Side-chain substitutions in a nanobody against a Streptomyces DUF6415 protein

Our target is a DUF6415 family natural product biosynthesis protein from Streptomyces.

Here is its sequence: MRARARRALTEAIPPDDLDSVVTALRGYAQRLIPDVERLAHEEPSGSAPRYAASVCVMTARDRLRLGNGGTLAVRIAVAQKLARAVTALCDHYENLGRQA

And here is the starting nanobody, numbered sequentially along the chain: EVQLVESGGGVVQPGGSLRLSCAASGSISSRNYMAWYRQAPGKQRELVALITRDGTSASADSVKGRFTISRVNAKDTVYLQMNSLRPEDTALYYCYMLQLGGGRITEYWGQGTLVTVSS

Structure prediction before any mutation:
Amino acid sequence: MRARARRALTEAIPPDDLDSVVTALRGYAQRLIPDVERLAHEEPSGSAPRYAASVCVMTARDRLRLGNGGTLAVRIAVAQKLARAVTALCDHYENLGRQA
Amino acid sequence: EVQLVESGGGVVQPGGSLRLSCAASGSISSRNYMAWYRQAPGKQRELVALITRDGTSASADSVKGRFTISRVNAKDTVYLQMNSLRPEDTALYYCYMLQLGGGRITEYWGQGTLVTVSS
Repeated sequence: MRARARRALTEAIPPDDLDSVVTALRGYAQRLIPDVERLAHEEPSGSAPRYAASVCVMTARDRLRLGNGGTLAVRIAVAQKLARAVTALCDHYENLGRQA
Repeated sequence: EVQLVESGGGVVQPGGSLRLSCAASGSISSRNYMAWYRQAPGKQRELVALITRDGTSASADSVKGRFTISRVNAKDTVYLQMNSLRPEDTALYYCYMLQLGGGRITEYWGQGTLVTVSS
């Protein structure tokens, strides 16, 4: 998950691969959200780790509501937003995770 | 190493406003979350607001709609705008940073700036 998201942010995405990259990133975010949300709830109520993970989940859900875009530039921008969401979800999963 | 220095505290009347600042020394990486905590006399320290590196924020219910956290990454600075202040907002306010990395969380604390809301 992390490596695919990193490549989407650091490398040019071939136009022919763009739909497959976006589909993968949406799938990764959808799978990570419940895990990160569970880990956040294991942190104390009112704590910064819980708030940070919760904001991350909220942001990822918002980005999953984006359409793929019509123009190439917008489609690339959507892919990059999804990649940043997946990267952030992975960060919380790996650094909060005791139950991964 | 990261050091956090708060400023902007003072005495203000109920209904007034204050803006707190926090300067960070050292590099604030993209893995950081910045926040403000407060501690009133005889009470537990509580989270007030938190902000991500890209500007998305969350606030505690007790201050929602009255306090706004913001950050300027180019200046390594975090702000807390406090409006409609009430006597129960009187507390020592701490800047806080949450750093994710290496399979763990690391927490950094400032020394605090005092806010007194008094008629």

All the structures and binding effects that follow are computed estimates, and none has been tested by experiment.

We begin with Ile105Gln, in CDR3, which is predicted to render the binder less sticky toward the target. Isoleucine rests against the target's Pro49, whereas the polar glutamine only grazes Pro49, Asn95 and Leu96. The binder's Gly101 also loses its backbone hydrogen bond to target Asn95. The starting design remains our reference, the best design so far and the basis for the next variant.

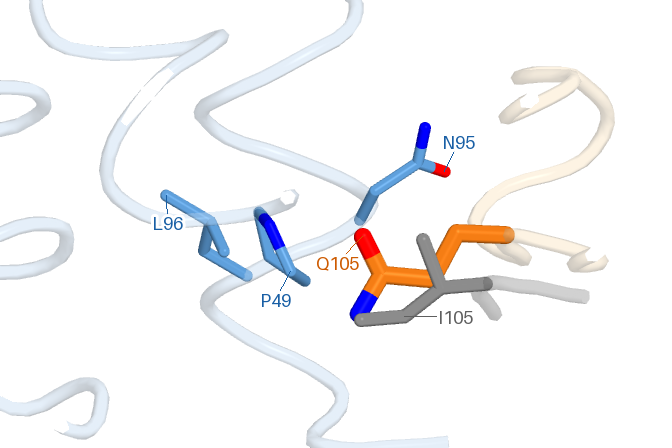
Ile105Gln beside target Pro49, Asn95 and Leu96, with the old side chain gray, the new one orange and target residues blue. Only one of the repeated predictions is pictured each time, with dashes for its possible hydrogen bonds; the text follows the consensus of the predictions, so the two can differ.

There is reason to expect that Ser59Val + Gly102Met makes binding weaker. In CDR2, position 59 skims the target's Tyr51 with either side chain. In CDR3, glycine brushes target Asn95, and methionine merely brushes Asn95 and Arg98. The added hydrophobic surface finds little to lie against, but these contacts do not really explain the loss.

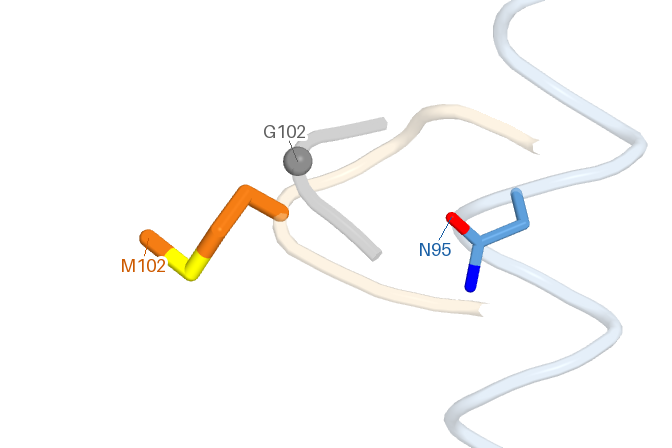
Gly102Met beside target Asn95.

When Leu98Ile is introduced into the reference, predicted binding is greatly weakened. This CDR3 leucine lies against the target's Pro49, and with isoleucine the binder cannot be placed reliably. The two side chains are the same size, so we might infer that branching next to the backbone fits poorly here.

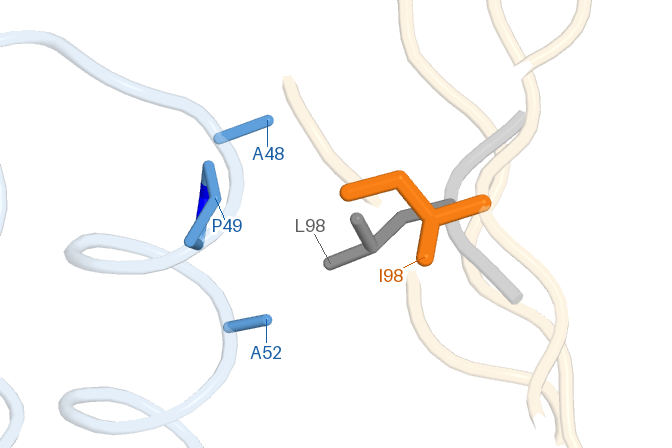
Leu98Ile with target Ala48, Pro49 and Ala52.

In the next variant, Arg31Gln + Leu50Ser renders the modelled binder less sticky. Arg31, in CDR1, forms a salt bridge with target Asp91, and Leu50, in CDR2, covers target Ala48 and Ala52. After the change the binder sits differently: glutamine grazes the target's Tyr51 and Val55, and serine hydrogen bonds to the backbone of its Gly46. A charge pair and a hydrophobic contact disappear together, so either could matter.

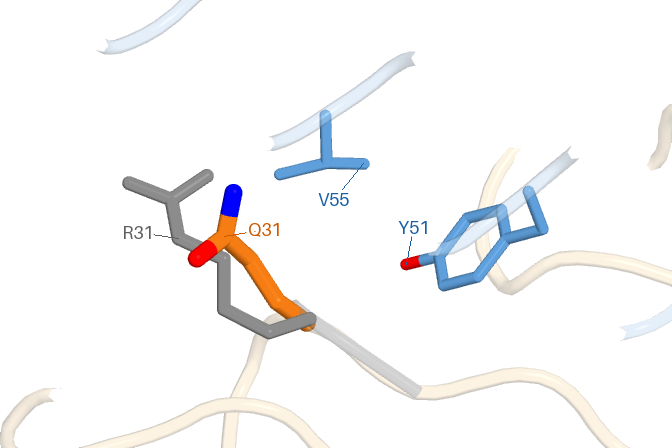
Arg31Gln with target Tyr51 and Val55.

We can expect Leu50Ile + Gly102Ser to make binding much weaker. No dependable arrangement of the complex emerges. Isoleucine may fit the target's Ala48 and Ala52 less well than leucine, or serine may restrict the loop beside its Asn95, and we cannot separate the two.

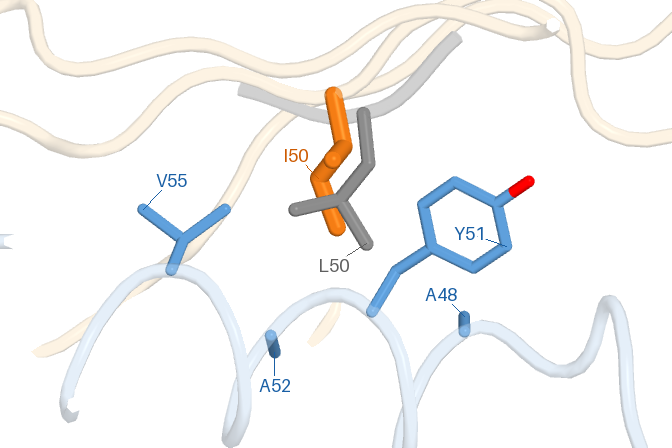
Leu50Ile with target Ala48, Tyr51, Ala52 and Val55.

When Gly101Ala goes into the reference, predicted binding falls sharply. Glycine's backbone hydrogen bonds to target Asn95, and adding just a methyl group leaves the binder's placement uncertain. Perhaps CDR3 needs a backbone conformation that glycine adopts more easily.

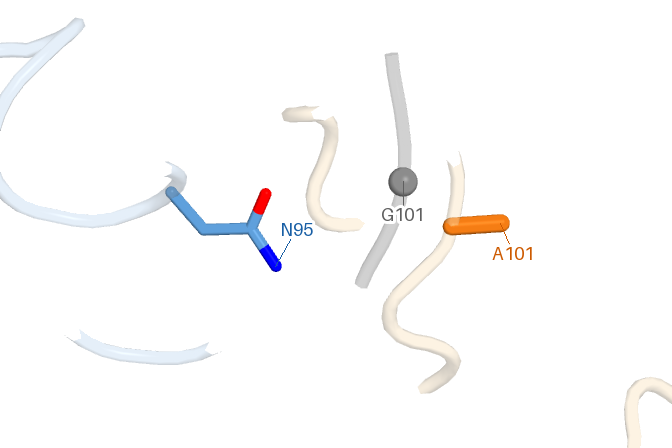
Gly101Ala beside target Asn95.

Leu98Tyr + Gly103Gln is predicted to leave the binder far less sticky. Tyrosine keeps leucine's contact with target Pro49 and adds Ala52, but the rest of CDR3 changes partners. The backbone at 103 bonds to target Arg98 instead of Asn95, binder Gly101 and Arg104 lose their backbone bonds to that asparagine, and binder Ile105 moves onto it from Pro49. Disruption along the loop seems to outweigh the local gain.

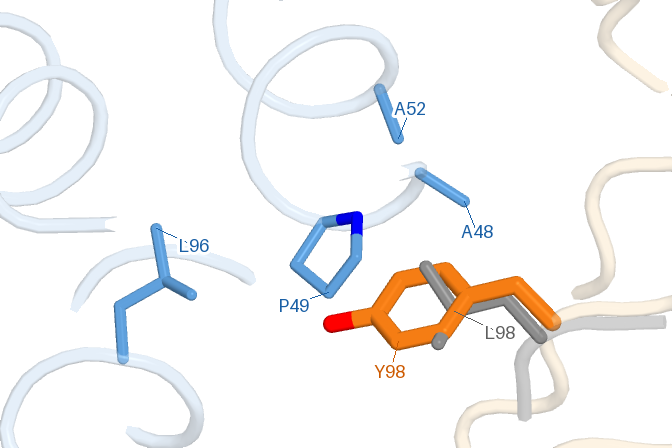
Leu98Tyr with target Ala48, Pro49, Ala52 and Leu96.

There is reason to expect that Ser57Phe + Leu98Val makes binding much weaker. Ser57, in CDR2, has no steady contact to lose, and the variant yields no trustworthy complex. Valine is shorter than the leucine that meets target Pro49, and it branches as isoleucine does. That makes it a suspect, although phenylalanine may contribute.

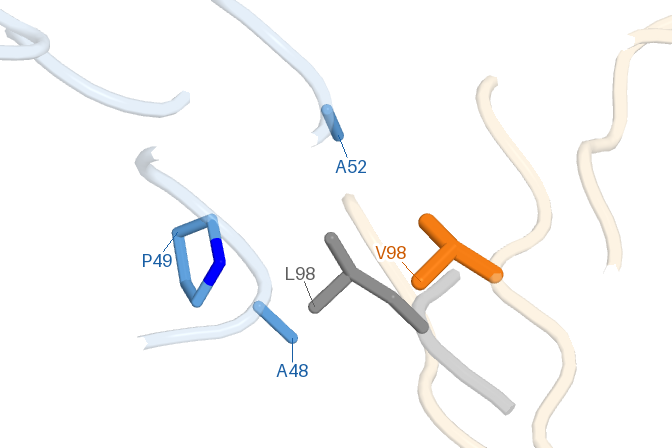
Leu98Val with target Ala48, Pro49 and Ala52.

With Leu50Ala + Leu98Glu in the reference, computed binding is greatly weakened. Together these leucines cover the target's Ala48, Pro49 and Ala52. We have no reliable new contacts to inspect, but shortening one side chain and charging the other would plausibly suit this nonpolar patch badly.

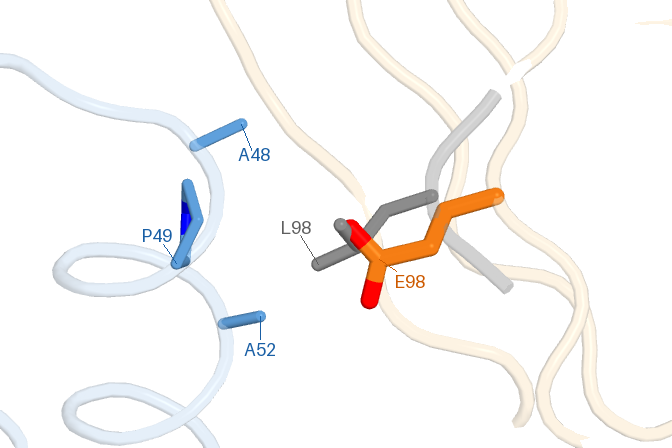
Leu98Glu with target Ala48, Pro49 and Ala52.

On its own, Leu98Met renders the modelled binder stickier toward the target. Where leucine engages the target's Pro49, methionine spreads across Ala48, Pro49 and Ala52. A flexible, unbranched hydrophobic chain probably follows this surface better than the branched, aromatic or charged alternatives. We carry Met98 forward in a new reference.

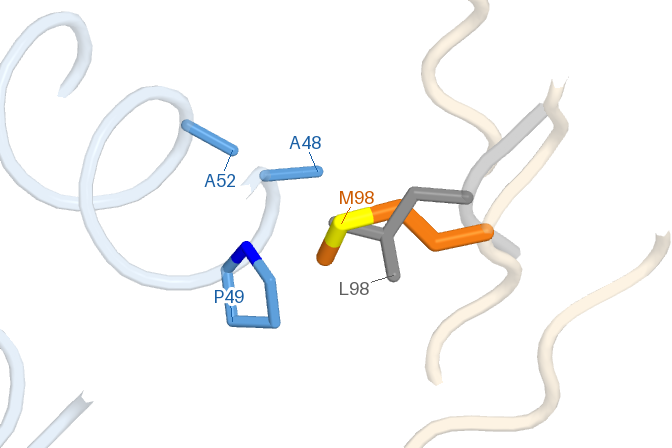
Leu98Met with target Ala48, Pro49 and Ala52.

We can expect Tyr33Gly + Thr52Ser to make binding far weaker. Tyr33, in CDR1, presses against target Ala52 and His92 and hydrogen bonds to the histidine, while the binder's Thr52, in CDR2, only skims target Val55. The variant has no convincing placement. Removing the tyrosine's ring and hydroxyl looks the likelier cause, though it is not isolated here.

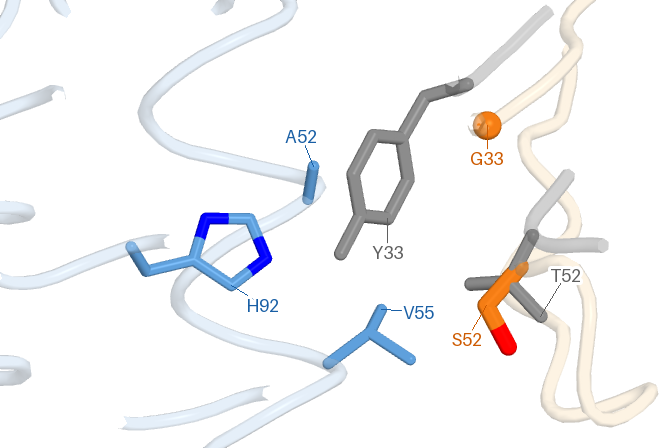
Tyr33Gly + Thr52Ser with target Ala52, Val55 and His92.

When Thr52Ser + Ala58Leu is introduced into the reference, predicted binding improves. Serine skims target Val55 just as threonine does, and leucine offers target Tyr51 a larger hydrophobic surface than alanine. Their CDR2 neighbours gain contacts too: Leu50 with target Val55, Thr56 with target Met58, and Asp54 through a hydrogen bond to target Thr59. Meanwhile, framework residues Tyr37 and Leu47 let go of target Ala48. CDR2 appears to settle more fully along the helix, and both substitutions join the reference, with the credit undivided.

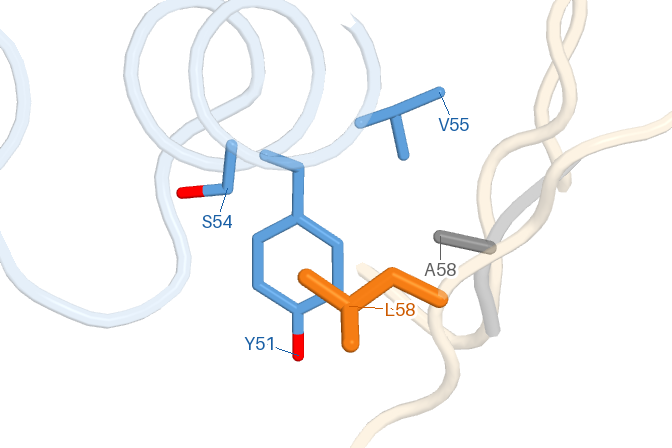
Ala58Leu with target Tyr51, Ser54 and Val55.

Next, Tyr33Val + Ser59Gly is predicted to render the binder far less sticky. The complex cannot be modelled with confidence. Valine is hydrophobic, but it lacks tyrosine's reach and the hydroxyl that bonds to target His92. The binder's Ser59 only brushes target Tyr51, though glycine there might loosen the backbone.

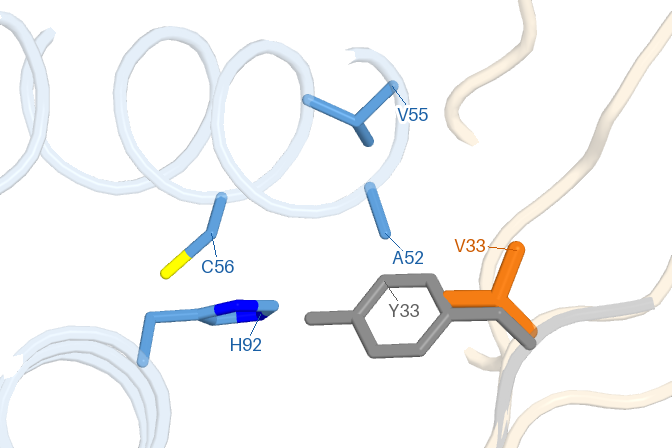
Tyr33Val with target Ala52, Val55, Cys56 and His92.

There is reason to expect that Ser57Glu + Leu58Ala makes binding weaker. Glutamate, like serine, hardly meets the target's Val55 and Met58, and alanine still touches its Tyr51. Binder Leu47 regains target Ala48, but Leu50 loses target Val55 and Asp54 loses its bond to target Thr59. Gains that arrived with Leu58 leave with it, which suggests that it helps seat CDR2, although glutamate could share the blame.

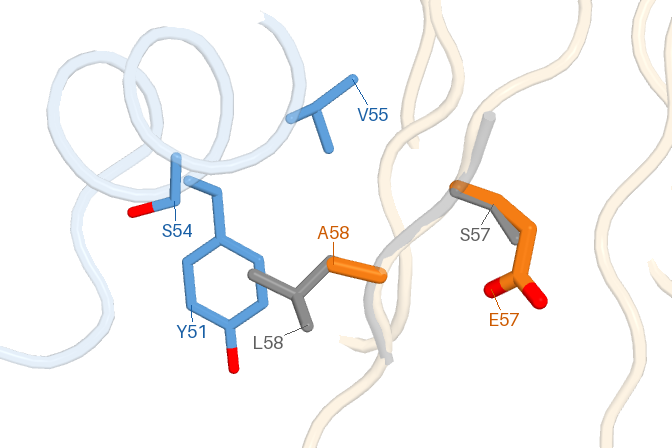
Ser57Glu + Leu58Ala with target Tyr51, Ser54 and Val55.

When Leu50Phe + Thr56Asn enters the reference, computed binding drops steeply. Phenylalanine keeps the target's Tyr51 and Ala52 but trades Val55 for Ala48. Asparagine also gives up target Val55, while keeping Met58 and the hydrogen bond to Thr59 and adding a bond to Asp62. The binder's Tyr33 and Leu58 gain packing, yet its Arg31 no longer lies against target Asp91, and hydrogen bonds vanish from Asp54 to target Thr59 and from the Ala60 backbone to target Tyr51. The larger side chains may be making new contacts at the expense of the overall fit.

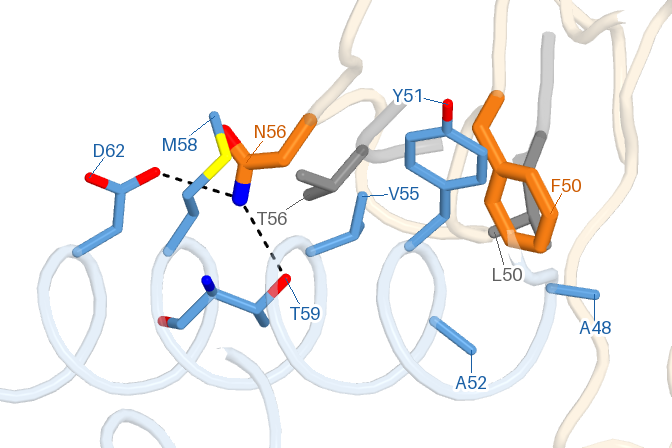
Leu50Phe + Thr56Asn with target Ala48, Tyr51, Ala52, Val55, Met58, Thr59 and Asp62.

Ser57Asp + Leu58Phe leaves the modelled binder less sticky. Aspartate only grazes target Val55, and phenylalanine takes leucine's place against target Tyr51. The binder's Tyr37 and Met98 gain contacts around target Ala48, Pro49 and Ala52, but Leu50 comes away from target Tyr51 and Val55, and Ala60 loses its backbone bond to that tyrosine. A rigid ring may be too bulky to preserve the seating of CDR2.

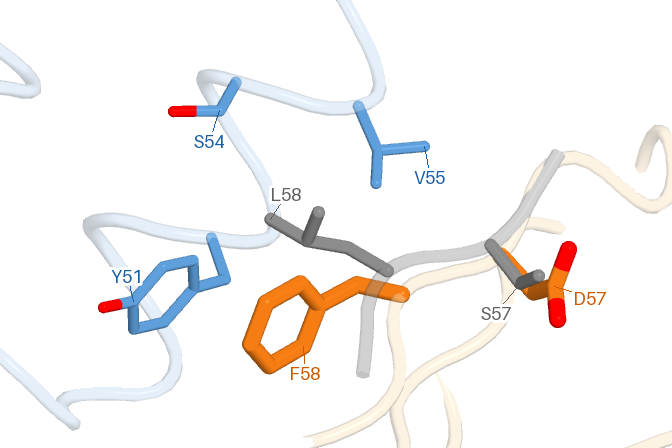
Ser57Asp + Leu58Phe with target Tyr51, Ser54 and Val55.

We can expect Tyr33Arg + Ser57Tyr to make binding much weaker. No reliable complex results. The serine has only glancing contacts with target Val55 and Met58, whereas arginine replaces an aromatic ring against target Ala52 and His92 with a flexible, charged chain. Every replacement of Tyr33 we have seen fares badly, though always alongside another substitution.

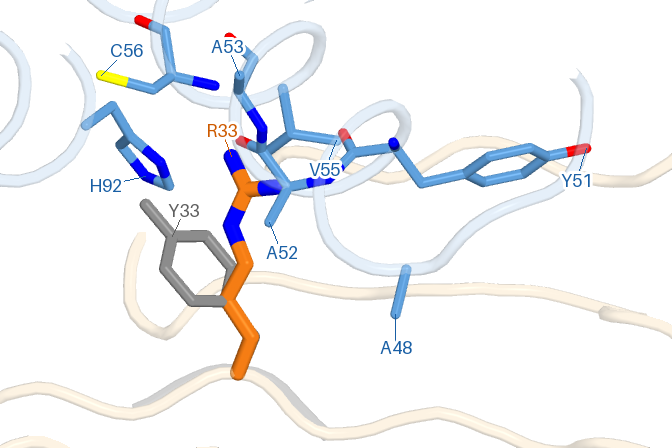
Tyr33Arg with target residues including Ala52, Val55 and His92.

When Leu58Tyr + Tyr96Met is introduced into the reference, predicted binding is weakened. The new tyrosine still meets target Tyr51, but in CDR3 methionine scarcely reaches target Ala48, where Tyr96 rests in the reference. Binder Tyr37 gains hydrogen bonds to the target backbone at Gly46 and Ala48, and Met98 gains target Pro49. However, backbone bonds from Ala60 to target Tyr51 and from Gly103 to target Arg98 are lost. Both variants with a ring at 58 lose the Ala60 bond, hinting at a shared problem of fit.

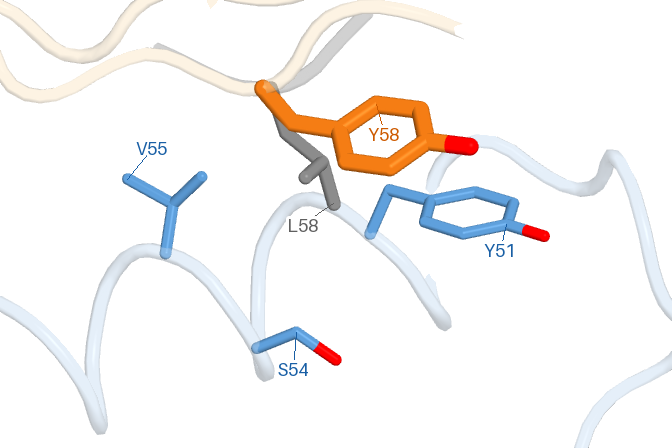
Leu58Tyr with target Tyr51, Ser54 and Val55.

In this variant, Asp54Glu + Ile105Gln is predicted to render the binder stickier. Glutamate lies against target Thr59, giving up aspartate's hydrogen bond there and its salt bridge to target Arg63. At 105, isoleucine's packing against target Asn95 gives way to glutamine's hydrogen bonds with Asn95 and Gln99. The binder's Arg31 shifts its packing from target Asp91 to Ala88 and escapes the like charge of target Arg2, while Met98 gains target Pro49.

Recall that Ile105Gln alone is unfavorable in the starting design, where isoleucine sits on a proline. Here it faces a polar amide, which may be why glutamine now suits the position, although we cannot separate its effect from that of Glu54. Both substitutions are kept.

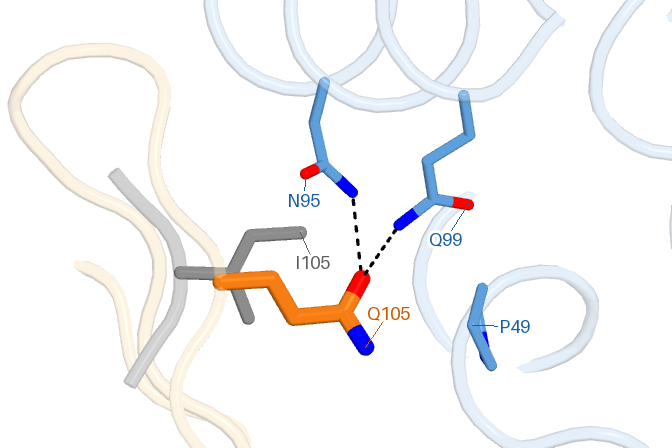
Ile105Gln with target Pro49, Asn95 and Gln99.

The best design overall therefore carries Thr52Ser + Asp54Glu + Ala58Leu + Leu98Met + Ile105Gln. It is predicted to bind far better than the start, and its interface is modelled with confidence.

Here is its sequence: EVQLVESGGGVVQPGGSLRLSCAASGSISSRNYMAWYRQAPGKQRELVALISREGTSLSADSVKGRFTISRVNAKDTVYLQMNSLRPEDTALYYCYMMQLGGGRQTEYWGQGTLVTVSS

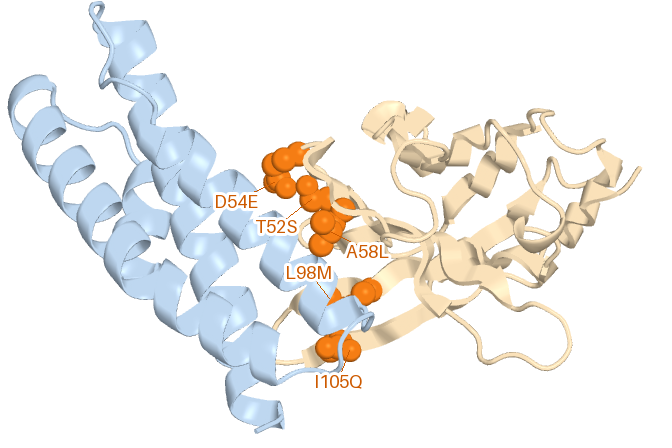
The whole final complex, with the target pale blue, the binder pale orange and side chains that differ from the start as orange spheres.

So what does this target want? The predictions favor well-fitted hydrophobic side chains over its Ala48, Pro49, Tyr51, Ala52 and Val55. On the binder, that means leucines at 50 and 58 and a flexible methionine at 98, supported by Leu47 and Tyr96. They also favor keeping Tyr33 to span target Ala52 and His92, Arg31 to pair with target Asp91, and Thr56 to bond to target Thr59. Leu100, which is never varied, covers target Asp91, His92 and Asn95. At the target's polar edge, around Asn95, Arg98 and Gln99, they favor a glycine-rich CDR3 and, with the other substitutions present, a hydrogen-bonding glutamine at 105.

The predictions argue against branching next to the backbone at binder position 98 and against even a methyl group at 101. Less directly, because the evidence comes from paired substitutions, they discourage replacing Tyr33 or Leu50, putting a charge or a ring at 98, and putting a ring at 58. Throughout, they favor a side chain whose new contacts also suit the fit of the surrounding loops.